Antibody Replacements at an Acidic Site on IMP Dehydrogenase

A loop aspartate, flanked by a histidine and a second aspartate, marks this site on inosine-5'-monophosphate dehydrogenase from Methanosarcinales. The binder is an antibody Fv. All structures and effects described here are computed rather than measured.

Target: MKIKEIMTKDVICCSPDDPVKHVSQLLRENKISGIPVVHDDKVVGIITGKDILKLLEVPEKNTMLWLPSPFEVIEVPIRELINWEEAKHALDDVGIKKASEIMSQPVITASPENSLEAVASKMVKHNVNRIPIVEDGHLVGIITRQNVIAGLSLSDNGNSMDEE

Starting binder: VH: EVQLQQSGPVLVKPGASVKISCKASGYTFTKYDMHWVRQSNGKSLEWIGRIEPQKGYTSYKHNFKDKASLTVDKSSSTAYMELHSLTSEDSAVYYCARGSRAYWGQGTTLTVSS VL: QAVVTQESALTTSPGETVTLTCRSSTGAVTTNNYVNWVQEKPDHLFTGLIAGTSYRTPGVPARFSGSLIGDKAALTITGAQTEDEAIYFCALDYNFQWVFGGGTKLTVL

Modelled complex:
Amino acid sequence: MKIKEIMTKDVICCSPDDPVKHVSQLLRENKISGIPVVHDDKVVGIITGKDILKLLEVPEKNTMLWLPSPFEVIEVPIRELINWEEAKHALDDVGIKKASEIMSQPVITASPENSLEAVASKMVKHNVNRIPIVEDGHLVGIITRQNVIAGLSLSDNGNSMDEE
Amino acid sequence: EVQLQQSGPVLVKPGASVKISCKASGYTFTKYDMHWVRQSNGKSLEWIGRIEPQKGYTSYKHNFKDKASLTVDKSSSTAYMELHSLTSEDSAVYYCARGSRAYWGQGTTLTVSS
Amino acid sequence: QAVVTQESALTTSPGETVTLTCRSSTGAVTTNNYVNWVQEKPDHLFTGLIAGTSYRTPGVPARFSGSLIGDKAALTITGAQTEDEAIYFCALDYNFQWVFGGGTKLTVL
Repeated sequence: MKIKEIMTKDVICCSPDDPVKHVSQLLRENKISGIPVVHDDKVVGIITGKDILKLLEVPEKNTMLWLPSPFEVIEVPIRELINWEEAKHALDDVGIKKASEIMSQPVITASPENSLEAVASKMVKHNVNRIPIVEDGHLVGIITRQNVIAGLSLSDNGNSMDEE
Repeated sequence: EVQLQQSGPVLVKPGASVKISCKASGYTFTKYDMHWVRQSNGKSLEWIGRIEPQKGYTSYKHNFKDKASLTVDKSSSTAYMELHSLTSEDSAVYYCARGSRAYWGQGTTLTVSS
Repeated sequence: QAVVTQESALTTSPGETVTLTCRSSTGAVTTNNYVNWVQEKPDHLFTGLIAGTSYRTPGVPARFSGSLIGDKAALTITGAQTEDEAIYFCALDYNFQWVFGGGTKLTVL
């Protein structure tokens, strides 16, 4: 089974210039946990919710974080660590950073002609849950761990399941 | 086929402003940045800046921040560069180029003469 | 304030292999610099050859190839032809801003 048969083709993307608050909103509104960063129709990075969480750099051990849309609701103990106005400024500072400042590079990619097994191996080797699919330098899809797992169970039939 | 068609040559006096157009065709205009480059005296290329056409994000080389203003009209798939406070040192051929550098406009000759 | 450096001129003969280089003042050139090579022919005709270090633009002859060699980017023309006589510019990307080299005049005798 080739990746092009099970990949998500309508990929939600962001620009390196997009504010982090827009990226967070895209993740929430589309119910996805990671988004490719595209510049000139090329994948230049990827951003996950974990990448956004790292920006908050909470120093205390009991922190719990929720990603808001559009940062209007971050219900985390951060407000308990500092006064509310300092917390608001810290959250605003995170929201105005650009996607290019937090994206993971180099991005791990795969071809639509790759086998499901080859992509599963890449996910394990690089410890990633999603891989943008690139053909001739252009983003043509994205494959998630759930797409791969579903594809393994349906390898002799077409795949109708789409996780992204 | 991808084409970038620029406006014609311009002759202006020092201190003037000029607006150069770059009409794109053959591709989805909003998917690629539009870059602007100039070539002075037929030798070196200087990058001026770029505009992301969907949302209008811009970046400029530091020495062009007050010289150039980039805009787009998405409905006509046209990018614009306005150059301000022109001097004879701004005389050059100006190019638009699509983000992959694979496609360049034919160039617009700007002559600033007193 | 990065400076990109290229050979000012190179001479080759038809059928020979020639390599043009592109050096960054900030350190080794990497894939994150998205090295591009463009050809300028008479009447200021610019044609993109290589994008993103080694990706050949569609329609560009296979004799053109891009790579990283040591700390520099390289454009290699394997089996140069007389129509390859041109000026070749490299461009490096620094945080989504382009910096061009000074260009290499390639003469094919």

Numbering runs sequentially along each chain. H: and L: mark the binder's heavy and light chains; unprefixed residues belong to the target. Initially, CDR-H1 meets H39, that central D40 and D41, CDR-H2 meets D17 and D18, and L:F96 lies against P16, H39, V44, S100 and M103. Each design is compared with the working design, the best so far.

1. Q: Would L:Y55W be predicted to mature affinity? A: No, predicted affinity stays flat. This CDR-L2 tyrosine has no steady contact, and tryptophan only grazes D136, so the larger ring apparently finds little to grip. Tyrosine stays.

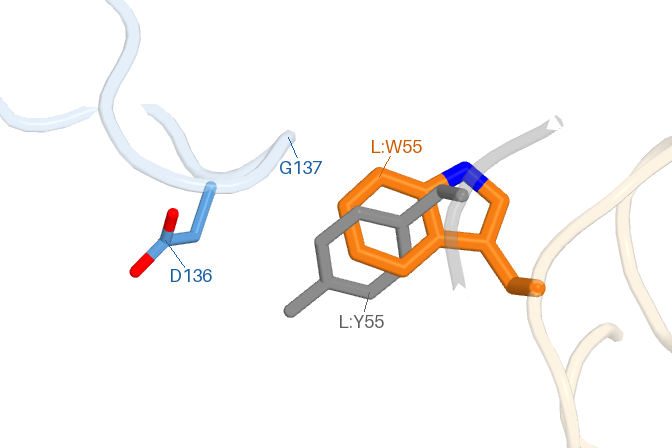
L:Y55W near D136 and G137, with the old side chain gray, the new one orange and target residues blue. These views use one predicted model apiece and draw its polar contacts as dashes; the text follows the consensus of the predictions, so the two can differ.

2. Q: Does H:G99L enhance modelled binding? A: No, it reduces it. The CDR-H3 glycine just brushes D40, and with leucine no reliable pose emerges. A branched side chain may crowd the aspartate or distort the loop. Glycine stays.

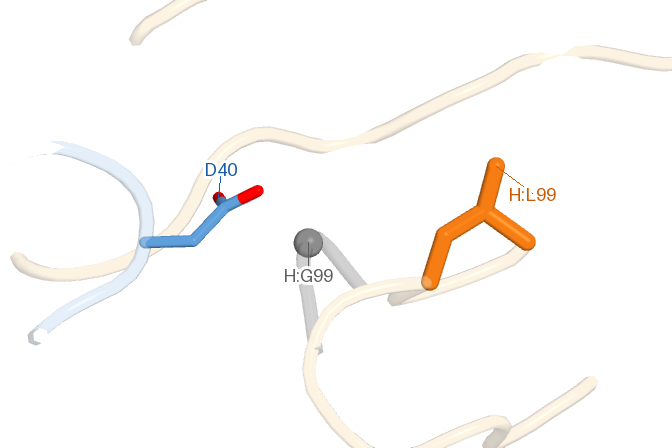
H:G99L beside D40.

3. Q: Is the binder expected to be worse after H:K31S/L:F96G? A: Yes, it is predicted to bind worse, with no dependable pose. The pair removes both a CDR-H1 salt bridge to D41 and the CDR-L3 ring covering P16, H39, V44, S100 and M103. Either loss could be responsible, and neither replacement is kept.

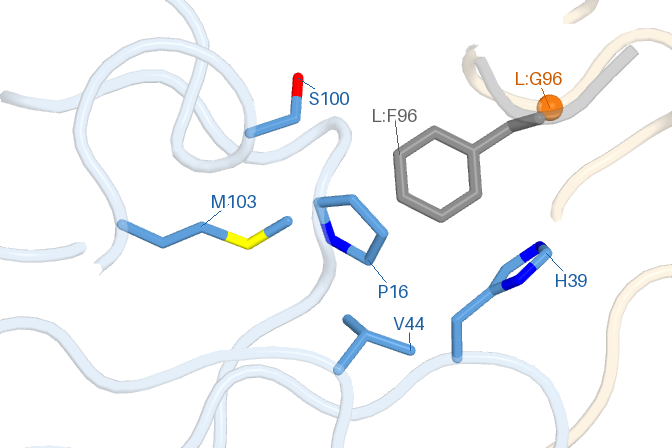
L:F96G, laid onto the earlier pose, with P16, H39, V44, S100 and M103.

4. Q: Does H:Y32L/L:Y34Q lose predicted affinity? A: Yes, it does, and its placement becomes uncertain. H:Y32 in CDR-H1 rests against D40 and D41, while L:Y34 in CDR-L1 skims V43, V44 and Q105. Losing the broad heavy-chain ring may matter more, but the effects are not separated. Both are dropped.

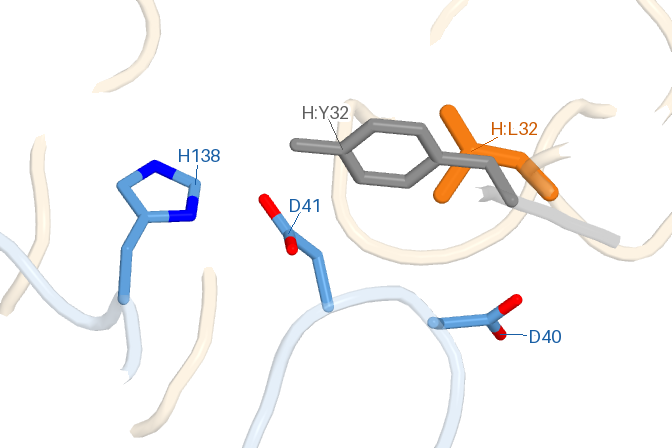
H:Y32L with D40, D41 and H138.

5. Q: Would H:D33S count as affinity-maturing? A: Yes, it matures predicted affinity. The CDR-H1 aspartate hydrogen-bonds to H39 but puts negative charge next to D40. Serine keeps the backbone hydrogen bond to D40 and bonds its side chain there too, while H:R50 settles against H39. Relief of repulsion is the likely benefit. H:S33 enters the working design.

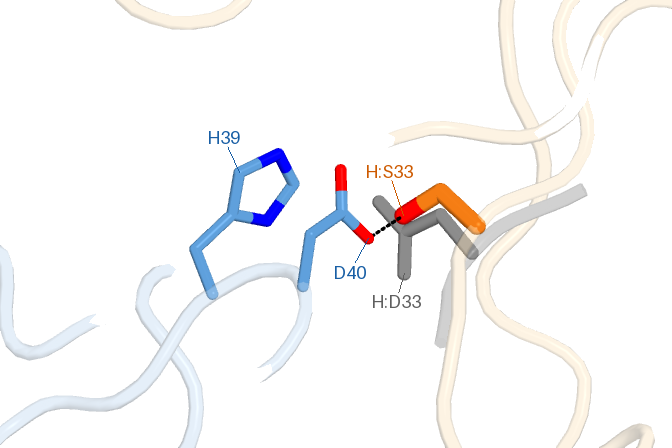
H:D33S with H39 and D40.

6. Q: Does L:F96Y enhance computed binding? A: No, it reduces it. Tyrosine still meets P16, H39 and V44 but loses S100 and M103, and H:K31 stops packing against D41. The added hydroxyl probably fits poorly in this partly hydrophobic patch. Phenylalanine stays.

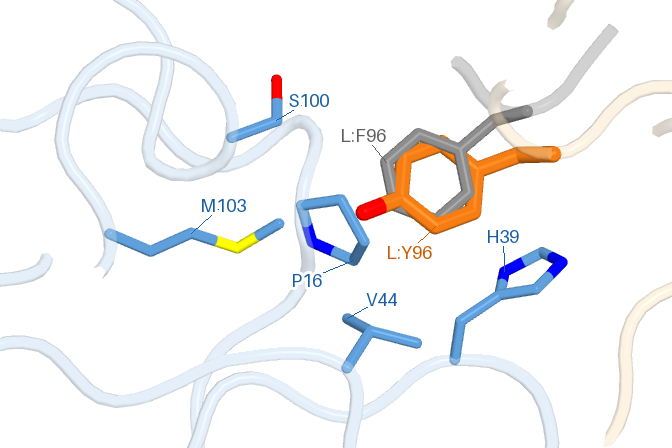
L:F96Y with P16, H39, V44, S100 and M103.

7. Q: Is the binder worse after L:Y34R? A: No, it is predicted to bind better. Tyrosine here lies against K42 and V44, whereas arginine keeps only V44. The contacts do not explain the gain, though positive charge may suit the acidic site overall. L:R34 is carried forward.

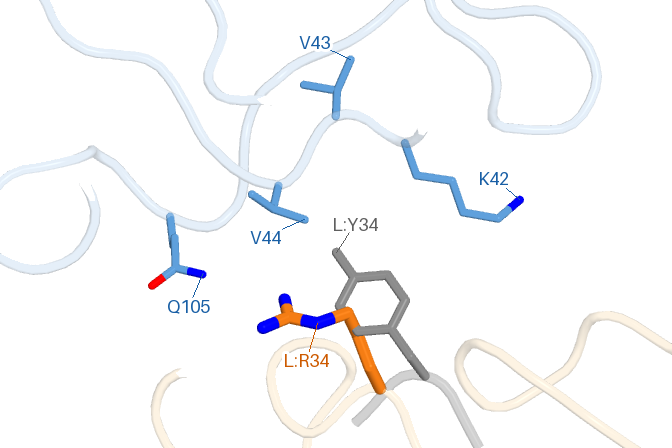
L:Y34R with K42, V43, V44 and Q105.

8. Q: Does H:Q54K/H:S100G lose affinity? A: No, it gains predicted affinity. Neither residue at H:54 in CDR-H2 makes steady contact. In CDR-H3, serine only grazes D40, whereas glycine hydrogen-bonds to it through the backbone. Glycine may permit a closer approach and lysine may add distant attraction, but neither is isolated. Both are kept, although acidic H:E52 now sits near D17 and D40.

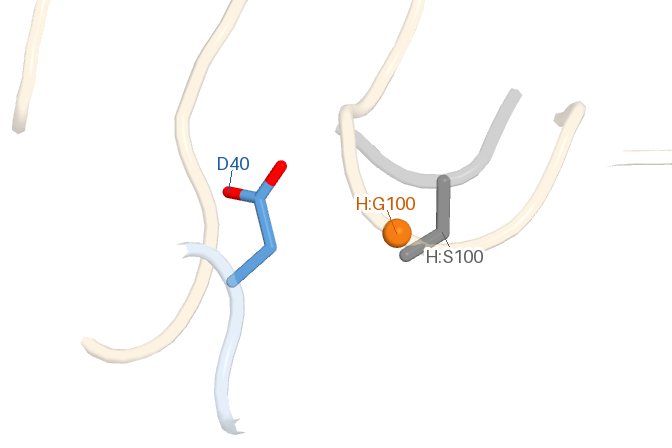
H:S100G beside D40.

9. Q: Would L:N32R be expected to mature affinity? A: No, predicted affinity stays flat. The CDR-L1 asparagine brushes Q105 and P106, and arginine packs against Q105. That neutral partner offers no salt bridge, which may be why little changes. Asparagine stays.

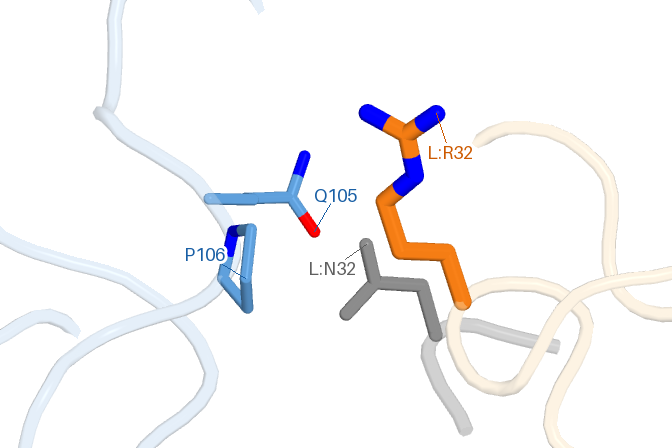
L:N32R with Q105 and P106.

10. Q: Does L:N95H/L:F96I enhance modelled binding? A: No, it reduces it greatly, leaving no credible pose. In CDR-L3, L:N95 has only glancing contact with S100, while L:F96 covers the patch around V44. Branched isoleucine may be a poor substitute for a flat ring, though histidine could also contribute. Both are dropped.

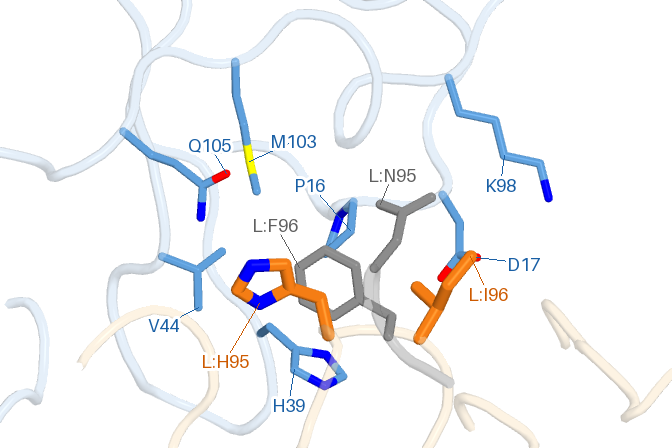
L:N95H/L:F96I with P16, D17, H39, V44, K98, M103 and Q105.

11. Q: Is the binder worse after L:Y55F? A: No, it is predicted to bind about the same. Both rings merely skim K42, so the hydroxyl seems dispensable at this peripheral position. Tyrosine stays.

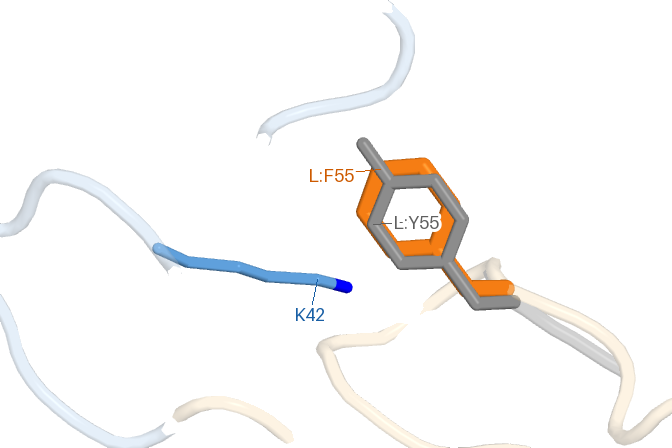
L:Y55F beside K42.

12. Q: Does H:S33Y lose affinity? A: No, predicted affinity is preserved. Tyrosine keeps the backbone bond to D40 and trades serine's side-chain bond for one to D17, while packing against H39. H:Y57 gains contact with P19 and L:R34 with H39. H:E52 escapes its acidic neighbours, but H:R50 nears the like-charged K98. These shifts appear to balance, suggesting that neutrality matters more than size here. Serine stays.

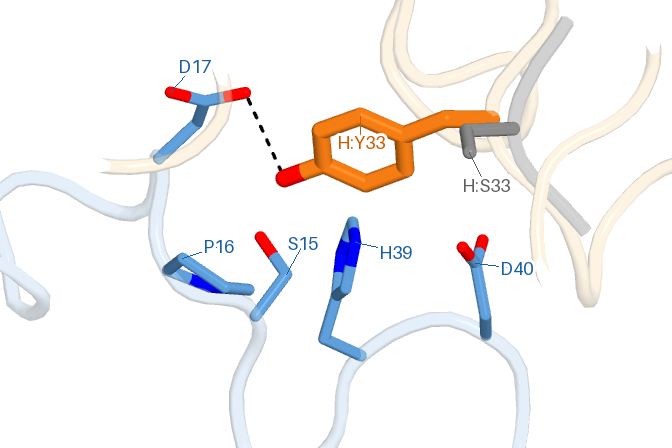
H:S33Y with S15, P16, D17, H39 and D40.

13. Q: Would H:S33D/L:R34Y be considered affinity-maturing? A: No, it erodes predicted affinity. Aspartate regains its hydrogen bond to H39 but again confronts D40, and tyrosine lies against K42 and V44, where arginine has only slight contact with V44. H:E52 loses its like-charge contacts, yet the design still falls, consistent with designs 5 and 7. Neither reversal is kept.

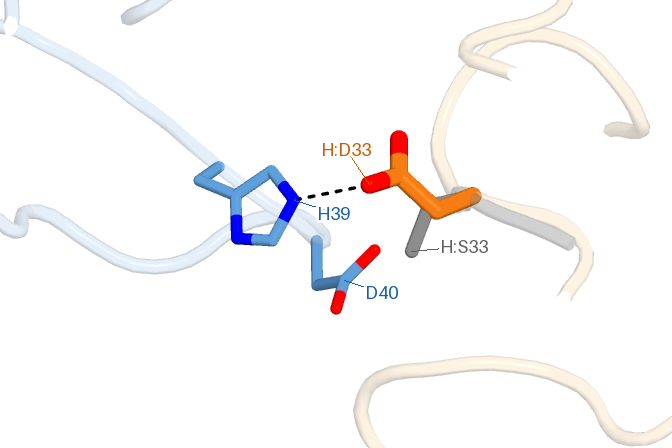
H:S33D with H39 and D40.

14. Q: Does H:K31R enhance binding? A: No, predicted binding is essentially unaltered. Lysine now only brushes D40 and D41, and arginine packs against D41 without a salt bridge. The two positive side chains seem interchangeable, and lysine stays.

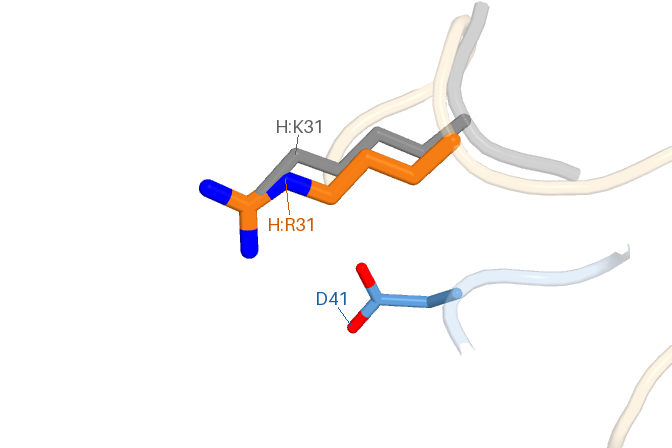
H:K31R beside D41.

15. Q: Is the binder worse after H:E52S/L:F96R? A: Yes, it is predicted to bind far worse, and no trustworthy pose remains. Serine removes a CDR-H2 charge near D17 and D40, along with glutamate's hydrogen bond to H39. Arginine puts a charge where phenylalanine covers P16, V44 and M103. That seems the likelier cause, but it is not isolated. Both are dropped.

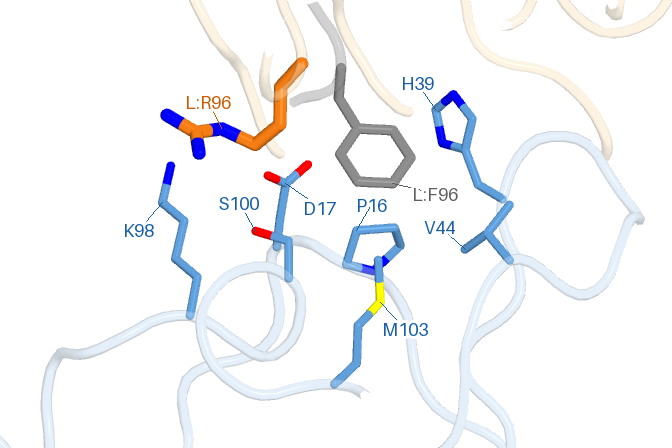
L:F96R, laid onto the earlier pose, with P16, D17, H39, V44, K98, S100 and M103.

16. Q: Does H:S33D/H:G100S lose predicted affinity? A: Yes, a great deal. Aspartate again faces D40, and serine presses against D40 without glycine's backbone bond. H:K55 also loses its hydrogen bond to H22. A restored H:K31 salt bridge to D41 and relief at H:E52 apparently cannot compensate. The working design is unchanged.

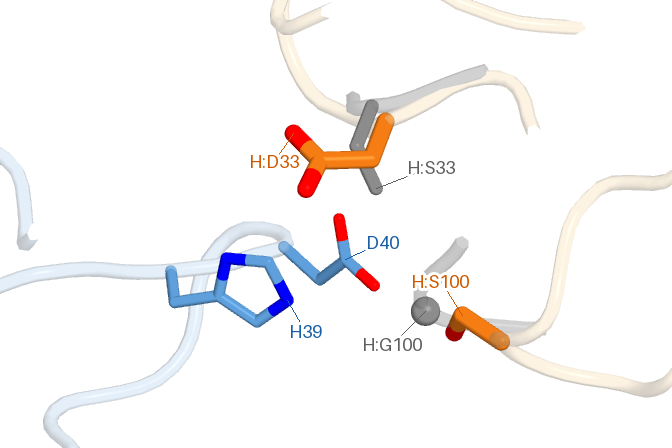
H:S33D/H:G100S with H39 and D40.

17. Q: Would H:S33D/H:G100N be expected to mature affinity? A: No, predicted affinity erodes sharply. Asparagine keeps the backbone bond to D40, adds a bond to that residue's backbone and packs against D40 and K42. Aspartate bonds to H39 but brings back the repulsion with D40. That charge may outweigh the added contacts, or any side chain at H:100 may be costly; the pair cannot tell these apart. Neither is kept.

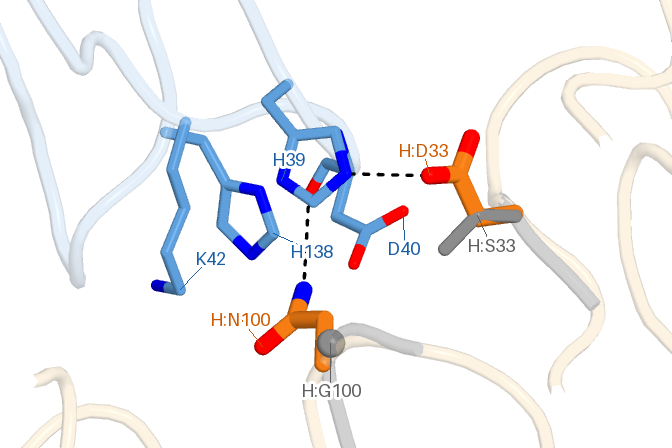
H:S33D/H:G100N with H39, D40, K42 and H138.

The best overall is design 8, carrying H:D33S/H:Q54K/H:S100G/L:Y34R. It is predicted to bind far better than the start, and its modelled interface is moderately confident.

Final binder: VH: EVQLQQSGPVLVKPGASVKISCKASGYTFTKYSMHWVRQSNGKSLEWIGRIEPKKGYTSYKHNFKDKASLTVDKSSSTAYMELHSLTSEDSAVYYCARGGRAYWGQGTTLTVSS VL: QAVVTQESALTTSPGETVTLTCRSSTGAVTTNNRVNWVQEKPDHLFTGLIAGTSYRTPGVPARFSGSLIGDKAALTITGAQTEDEAIYFCALDYNFQWVFGGGTKLTVL

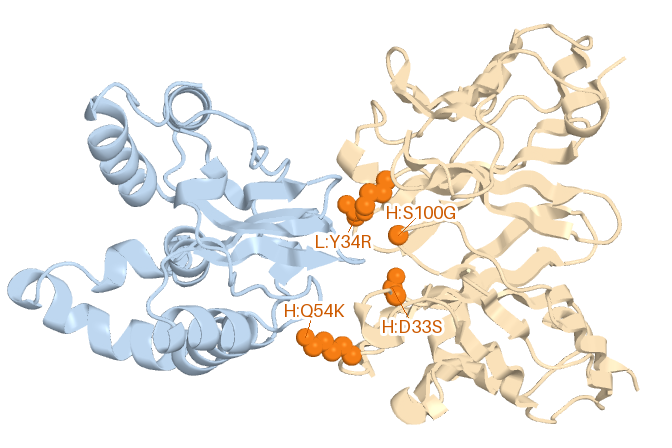
The final complex, with the target pale blue, the binder pale orange and side chains that differ from the start as orange spheres.

The predictions favor a binder that surrounds D40 with neutral partners: serine or tyrosine at H:33, probably glycine at H:100, and the H:Y32 ring against D40 and D41. They favor phenylalanine at L:96 over P16, H39, V44, S100 and M103, since every design that replaces it fares worse, even with tyrosine alone. Arginine is preferred to tyrosine at L:34, for reasons the contacts leave open.

In CDR-H2, H:R50 forms a salt bridge with D17, H:K55 bridges to D18 and bonds to H22, H:Y57 packs against both aspartates, and H:E52 bonds to H39 despite its acidic neighbours. None of these is tested alone. The replacements tried at H:31, L:32 and L:55 on their own change little. The predictions argue against negative charge at H:33, a bulky side chain at H:99, and giving up the L:F96 ring.